# Redesigning a nanobody against a Thiothrix Roadblock/LC7 family protein

Target, a Roadblock/LC7 family protein from Thiothrix (possibly one domain of it): MINLEHVQHVTHQLRHSVPAIESMQLLTVDGLALHRNDTGHDEDKLSALSALLYSAAQRLADFMDEDSPKGMIICIGPSAYVIARMGDELVLGLQVPADLGHPQFLQSVCNFINQHDHTFSMIH

Starting binder, a 118-residue nanobody: QVQLVESGGGLVQPGGSLRLSCAASGFTFSDYWMNWYRQVPGQGLEWVTSISPGGSPRYADSVKGRFTVSRDNPKSTVSLQMNSLKPEDTGVYYCMAINTFADFEKHWGQGTQVTVSS

Computed backbone of the complex, before any changes:
Amino acid sequence: MINLEHVQHVTHQLRHSVPAIESMQLLTVDGLALHRNDTGHDEDKLSALSALLYSAAQRLADFMDEDSPKGMIICIGPSAYVIARMGDELVLGLQVPADLGHPQFLQSVCNFINQHDHTFSMIH
Amino acid sequence: QVQLVESGGGLVQPGGSLRLSCAASGFTFSDYWMNWYRQVPGQGLEWVTSISPGGSPRYADSVKGRFTVSRDNPKSTVSLQMNSLKPEDTGVYYCMAINTFADFEKHWGQGTQVTVSS
């Protein structure tokens, strides 16, 4: 069972520390968005695209006979979209300036998530 | 011995200007995003502005057009030019450095007081 209140606290800490983050999407690995109202249909599309992208990356990892992807970086003009796995059940999507579209940024996000991984579930 | 030392705070009348400075030592300044936050009495920290290692600035809506952030990487300093100051800008201004490529390692200054009052 996901401890949503703690997950939202951890993601808020990240966004507060890194104001350059332009948007944040939190979803389950099967595509359920956790951080927004159903009324924002552009954000709904971004969440759906994030789920589709992660699903494709998972299928690629399965084809390569490797563990689930840690994440991915998609460079789009002056921006990058960074998708990071958050524990076993969650995916975090970050729209950032192109400066942050770098494997070292993804690694920092993953390390930040791993520091809090044991607290994302109500069962310890 | 990492240090961030803010200076340039003071008392100023509404509509006036101040220039804050933050001097950094003990770390590789050019690897860090530099940020200004402020604490208004009775409230939490509020983000004011950021500047990337390469010099690209970002501003909170409440200060956009009035404040200008800049950095000098050779001198390891970041500056905040504050124009058209309002009483709402009163607070303790903190400099913060964060390395987004080194697990969000961050350092905080001690703060400098800005008071905008008649």

The site has two neighboring parts. Target Leu14 to Ala20 run from a helix into a loop and face binder Tyr37, Trp47, Ile98 and Lys106. Target Asp99 to Phe112 are mostly helical and face the nanobody's CDR3 loop. Numbering is sequential along each chain and follows no antibody scheme.

All structures and binding changes here are computed predictions, not experimental observations. Each design is compared with the parent sequence, meaning the best one so far.

## Design 1: S52E/F104W

Binder Ser52, in CDR2, only grazes target Asp99, while Phe104, in CDR3, nestles among target Leu14, Val18, Phe105, Ser108, Val109 and Phe112. The pair ranks far worse, and no reliable pose emerges. Tryptophan may overfill the pocket, or glutamate may repel Asp99, but the two effects cannot be separated.

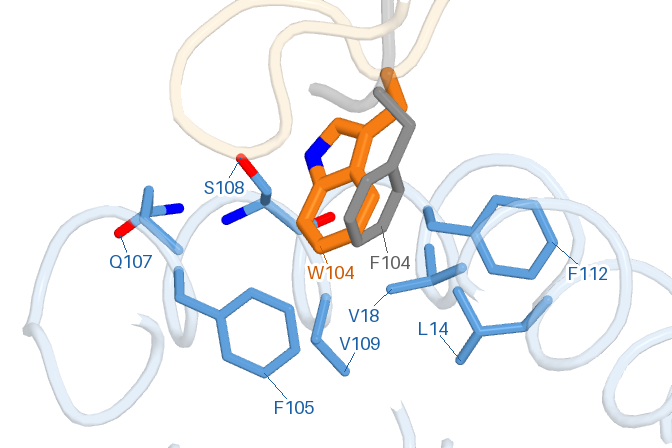
F104W is overlaid on the earlier pose near target Leu14, Val18, Phe105 and Phe112, with the old side chain gray, the new one orange and target residues blue. Dashes in these pictures mark polar contacts in a single prediction; a bond that most other predictions lack is treated as absent in the text.

## Design 2: T100L

In CDR3, binder Thr100 rests against target Leu100 and Phe105, and its backbone hydrogen-bonds to Ser108. The modelled interface improves. Leucine keeps these contacts and also reaches target Val18, so a longer, nonpolar side chain probably fills this greasy patch better. Binder Ala102 gains a backbone hydrogen bond to target Ser108, while binder Trp33 leaves target Ala20. T100L enters the parent sequence.

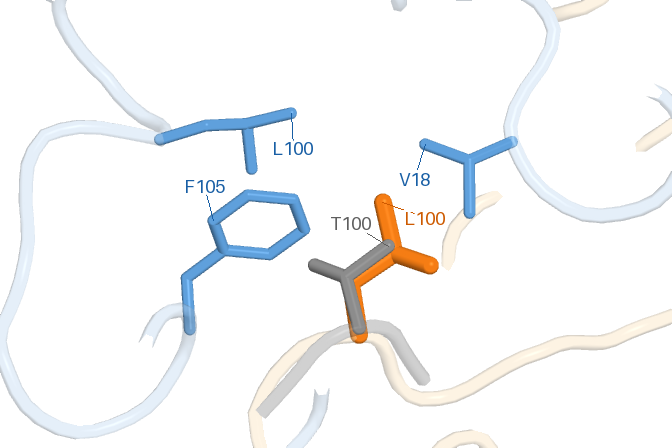
T100L is shown with target Val18, Leu100 and Phe105.

## Design 3: F104Y

This replacement adds a hydroxyl to the binder ring that sits between target Leu14, Val18, Val109 and Phe112. The design ranks far worse and cannot be placed with confidence. A largely hydrophobic pocket plausibly offers the hydroxyl neither room nor a partner.

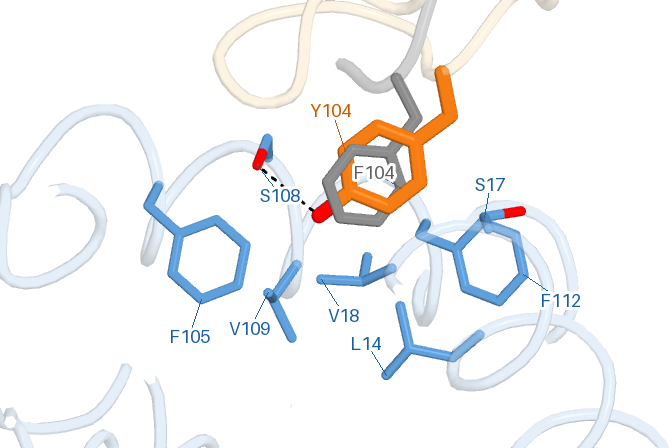
F104Y appears among target Leu14, Val18, Phe105, Val109 and Phe112.

## Design 4: D103S

Binder Asp103, in CDR3, touches and hydrogen-bonds to target Asn111, and its backbone bonds to Ser108. With serine, the modelled interface deteriorates. Those contacts give way to a faint touch on target Gln115, and binder Phe101 loses target Leu100. New hydrogen bonds from binder Ser52 to target Asp99 and from binder Lys106 to target His16 do not compensate. Serine may be too short to brace the loop against the helix.

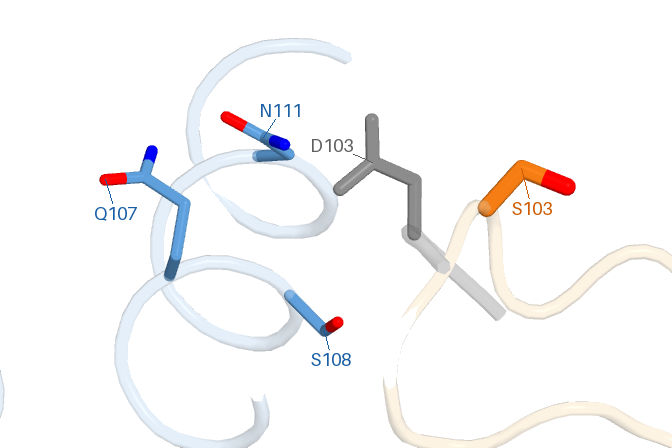
D103S is drawn beside target Gln107, Ser108 and Asn111.

## Design 5: R58Y/F101V

Binder Arg58, in CDR2, lies against target Ala20, and Phe101, in CDR3, covers target Leu100, His102, Gln104 and Phe105. The result ranks far worse, with no trustworthy pose. Valine would cover less surface than the ring, though tyrosine could also be responsible.

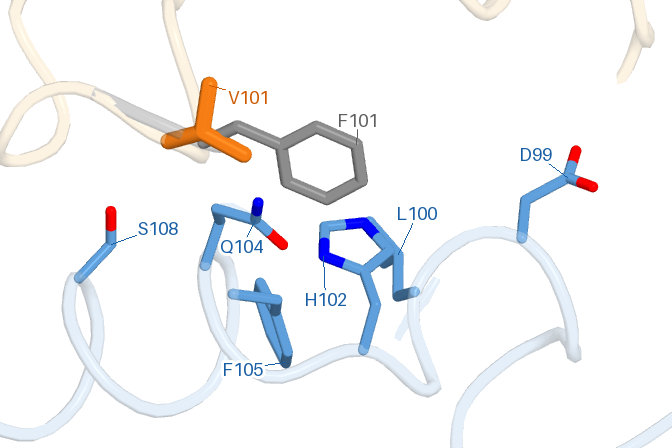
F101V is shown with target Leu100, His102, Gln104 and Phe105.

## Design 6: D103H

Histidine replaces the binder aspartate that bonds to target Asn111 and, through its backbone, Ser108. The ranking is essentially unchanged, and the parent sequence stays. Histidine keeps the backbone bond and lies against target Gln107 and Asn111. Elsewhere, binder Arg58 forms a salt bridge with target Glu22, and binder Ala102 loses its bond to target Ser108. Taken with serine, this suggests that reaching the helix matters more than negative charge.

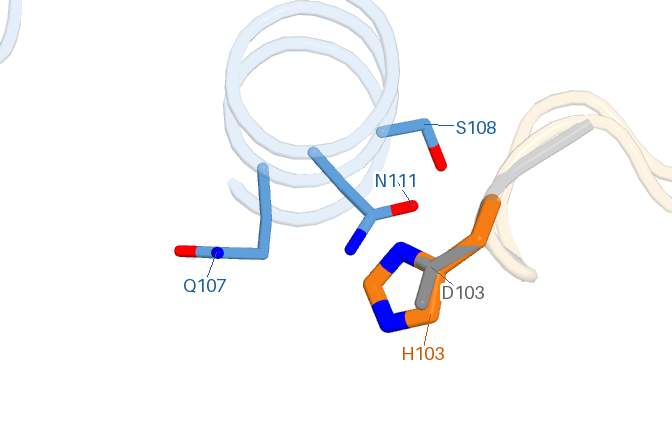
D103H appears next to target Gln107, Ser108 and Asn111.

## Design 7: M96Y

Binder Met96, at the base of CDR3, makes only marginal contact with target Ser17. Tyrosine ranks better. It leans on Ser17 and hydrogen-bonds to that residue's backbone, probably because its rigid ring holds a hydroxyl at a suitable distance. M96Y is carried forward.

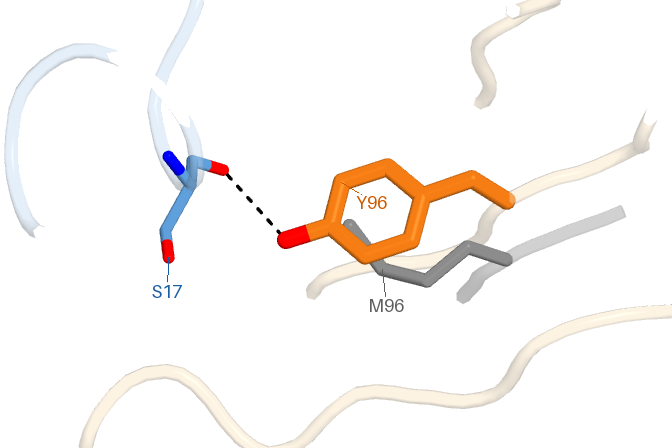
M96Y is drawn with target Ser17.

## Design 8: S50T/R58Q

In CDR2, binder Ser50 brushes target Pro19, while Arg58 now bonds to the Pro19 backbone and touches Ala20. Together, the replacements improve the modelled interface. Thr50 lightly touches both target residues, and Gln58 lies against Ala20 and bonds to its backbone. A shorter, neutral amide may suit this loop, but neither replacement can be credited alone. Both join the parent sequence.

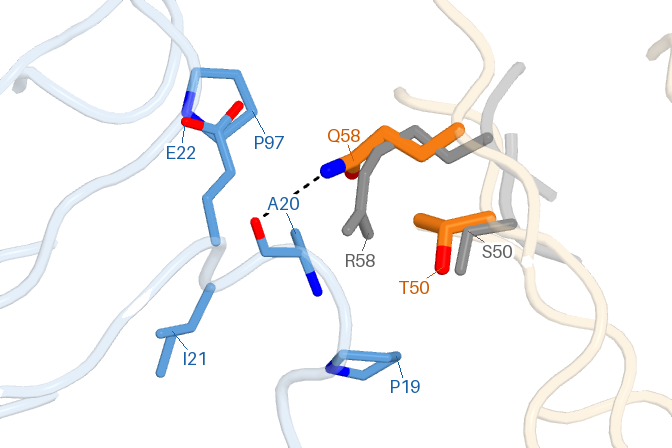
S50T/R58Q is shown near target Pro19, Ala20, Glu22 and Pro97.

## Design 9: N35I

Binder Asn35, in CDR1, sits at the edge of contact with target Pro19. Isoleucine ranks far worse. It presses more closely on Pro19, but binder Gln58 and Tyr96 lose their hydrogen bonds to the backbones of target Ala20 and Ser17. The branched side chain may shift the target loop away from both.

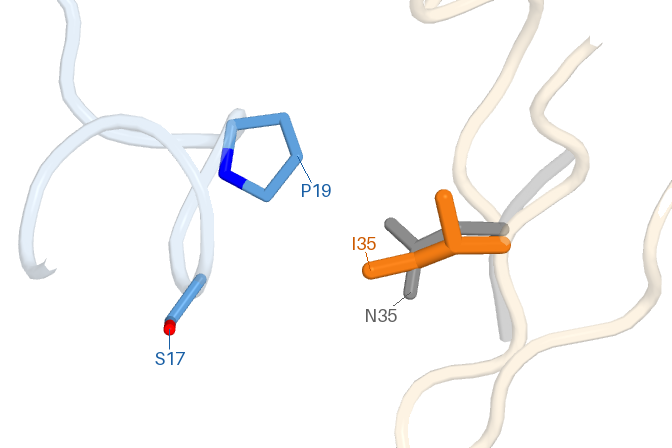
N35I appears beside target Ser17 and Pro19.

## Design 10: Q58L/F101P

Binder Gln58 bonds to the backbone of target Ala20, and Phe101 spans target Leu100, His102, Gln104 and Phe105. The modelled interface deteriorates sharply, leaving the pose uncertain. Leucine cannot make the side-chain hydrogen bond, and proline removes the aromatic ring while constraining the backbone. Either could account for the loss.

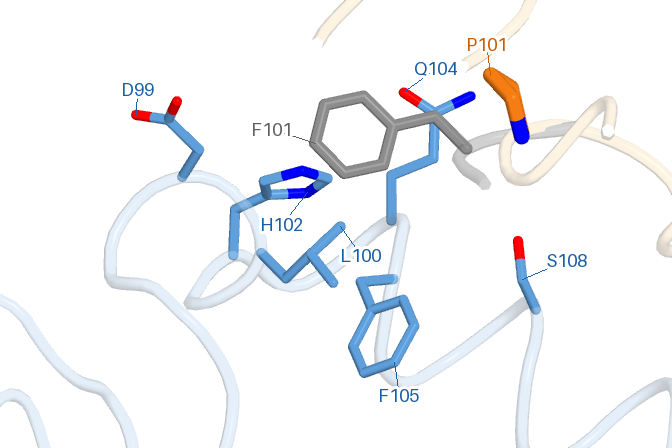
F101P is drawn with target Leu100, His102, Gln104 and Phe105.

## Design 11: F101D

A small, charged side chain replaces the binder ring on target Leu100, His102, Gln104 and Phe105. This design ranks far worse. Aspartate bonds to His102 and still touches Gln104, but loses Leu100 and Phe105. Binder Trp33 picks up target Ala20, Pro97 and Asp99, yet these gains apparently cannot make up for the lost hydrophobic contact.

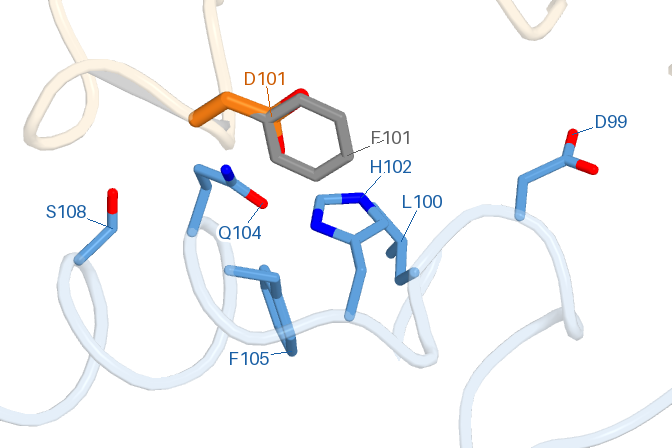
F101D is shown among target Leu100, His102, Gln104 and Phe105.

## Design 12: F101L

Binder Phe101, on the same four target residues, is exchanged for another hydrophobic side chain. The modelled interface deteriorates, though less than with aspartate. Leucine retains target His102, Gln104 and Phe105 but misses Leu100. Nonpolar character seems to meet part of the need, with a broad, flat ring supplying the rest.

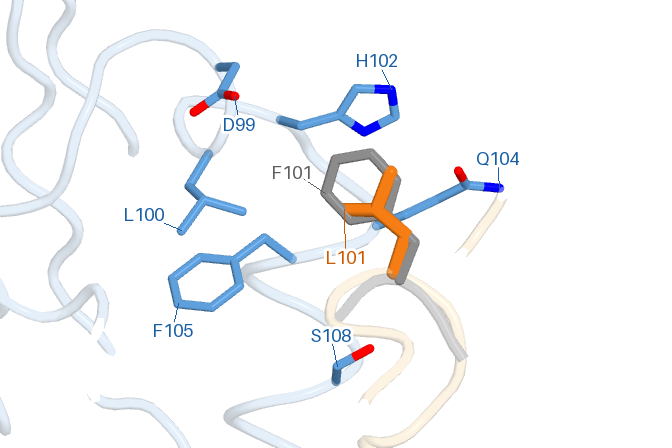
F101L appears with target Leu100, His102, Gln104 and Phe105.

## Design 13: Y96W

Binder Tyr96 rests on target Ser17 and bonds to its backbone. Tryptophan ranks far worse. It touches both Ser17 and Pro19 on the target, but the hydrogen bond is gone. Methionine also lacked that bond, so the steep drop may reflect crowding by the larger ring as well.

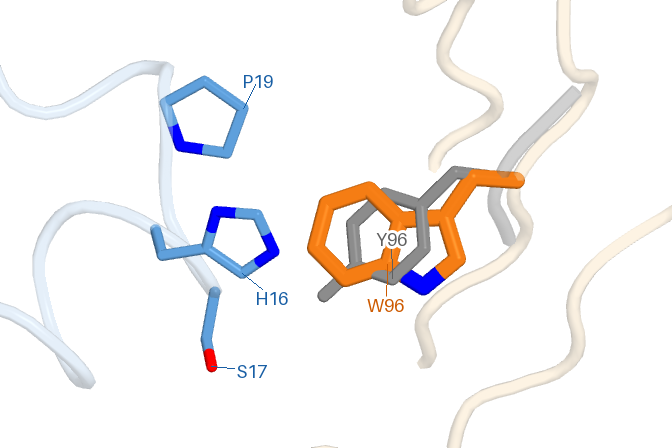
Y96W is drawn near target His16, Ser17 and Pro19.

## Design 14: I98F/F101V

Binder Ile98, in CDR3, contacts target Ser17, while Phe101 covers the patch around target His102 and Phe105. The combination ranks far worse and yields no dependable pose. Extra bulk at 98 and lost coverage at 101 are both plausible causes.

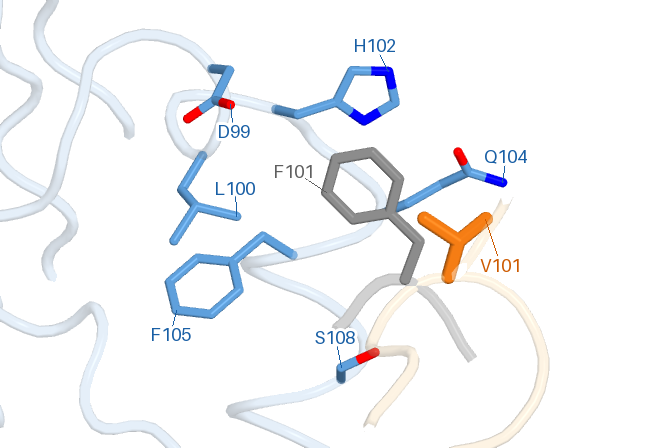
F101V is overlaid on the earlier pose with target Leu100, His102, Gln104 and Phe105.

## Design 15: L100I/F101I

Binder Leu100 touches target Val18, Leu100 and Phe105, and binder Phe101 touches target Leu100, His102, Gln104 and Phe105. With two isoleucines, the modelled interface deteriorates greatly. Ile100 keeps the same partners, whereas Ile101 loses target Leu100 and His102 and gains a backbone bond to Ser108. The contacts point toward position 101, although adjacent β-branched residues might also strain the loop.

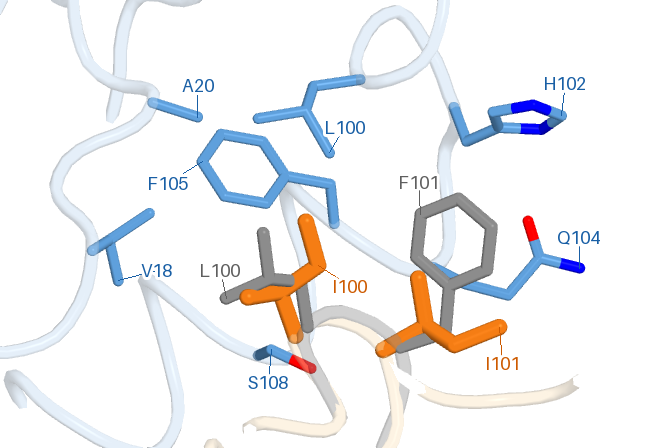
L100I/F101I is shown with target Val18, Leu100, His102, Gln104 and Phe105.

## Design 16: L100D

Aspartate replaces the binder leucine lying against target Val18, Leu100 and Phe105. It ranks far worse. The new residue bonds to target His102 and keeps the backbone bond to Ser108, but loses Val18 and Phe105. Binder Phe101 also slips off target Leu100 and Phe105, while binder Trp33 gains target Ala20 and Asp99. A charge here probably disrupts the whole hydrophobic cluster.

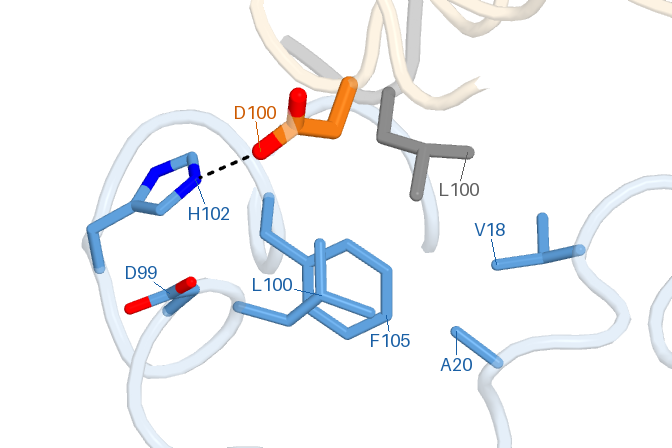
L100D appears among target Val18, Leu100, His102 and Phe105.

## Design 17: I98Y

Tyrosine takes the place of binder Ile98, which sits against target Ser17. The design ranks far worse, and its pose is unresolved. With no contacts to explain this, crowding is only an inference, though one consistent with the earlier design containing I98F.

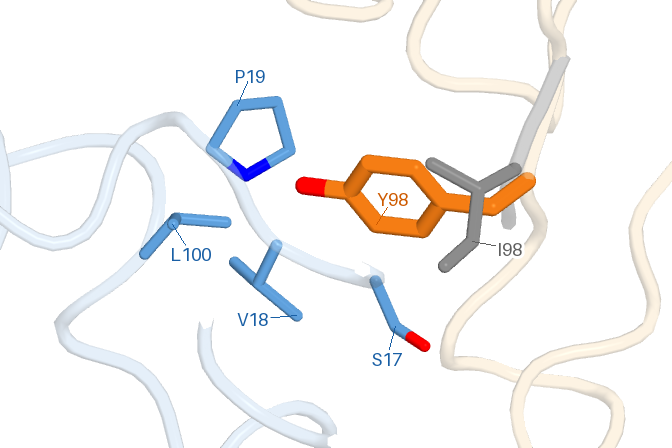
I98Y is drawn with target Ser17, Val18, Pro19 and Leu100.

## The resulting nanobody

Design 8 is the best overall, carrying S50T/R58Q/M96Y/T100L. It ranks far better than the starting binder, and its interface is predicted with confidence.

Final sequence: QVQLVESGGGLVQPGGSLRLSCAASGFTFSDYWMNWYRQVPGQGLEWVTTISPGGSPQYADSVKGRFTVSRDNPKSTVSLQMNSLKPEDTGVYYCYAINLFADFEKHWGQGTQVTVSS

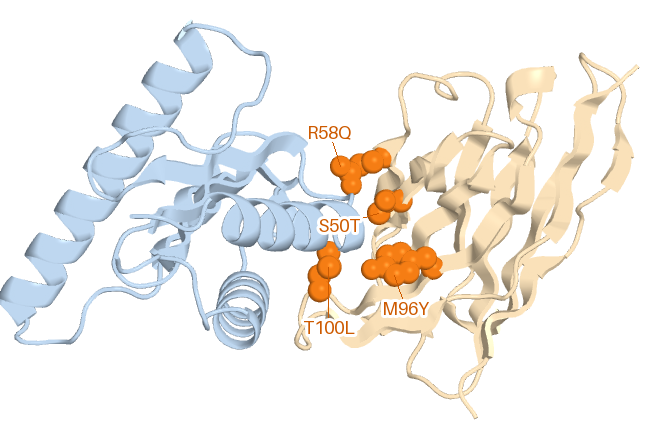
The whole final complex shows the target in pale blue and the binder in pale orange, with side chains that differ from the start as orange spheres.

## What this target wants

The predictions favor a hydrophobic CDR3 core. Binder Phe104 fills the pocket bounded by target Leu14, Val18, Val109 and Phe112. Binder Leu100 bridges target Val18, Leu100 and Phe105, and binder Phe101 spreads from that cluster to target His102 and Gln104. Alongside, binder position 103 appears to need a side chain that reaches target Asn111, as aspartate and histidine do.

Along target Ser17 to Ala20, the predictions favor well-placed hydrogen bonds to the backbone, made by binder Tyr96 and by Gln58, whose benefit is seen only together with Thr50. Binder Tyr37 bonds to the target His16 backbone, and Trp33, Trp47 and Lys106 add further contacts, but none of these four is varied.

The predictions disfavor aspartate at binder position 100 or 101, a smaller side chain at 101, serine at 103 and even one added hydroxyl at 104. They also argue against isoleucine at 35, tryptophan at 96 and tyrosine at 98. A new contact appears to be worth little here if it costs hydrophobic coverage or a hydrogen bond to the target's backbone.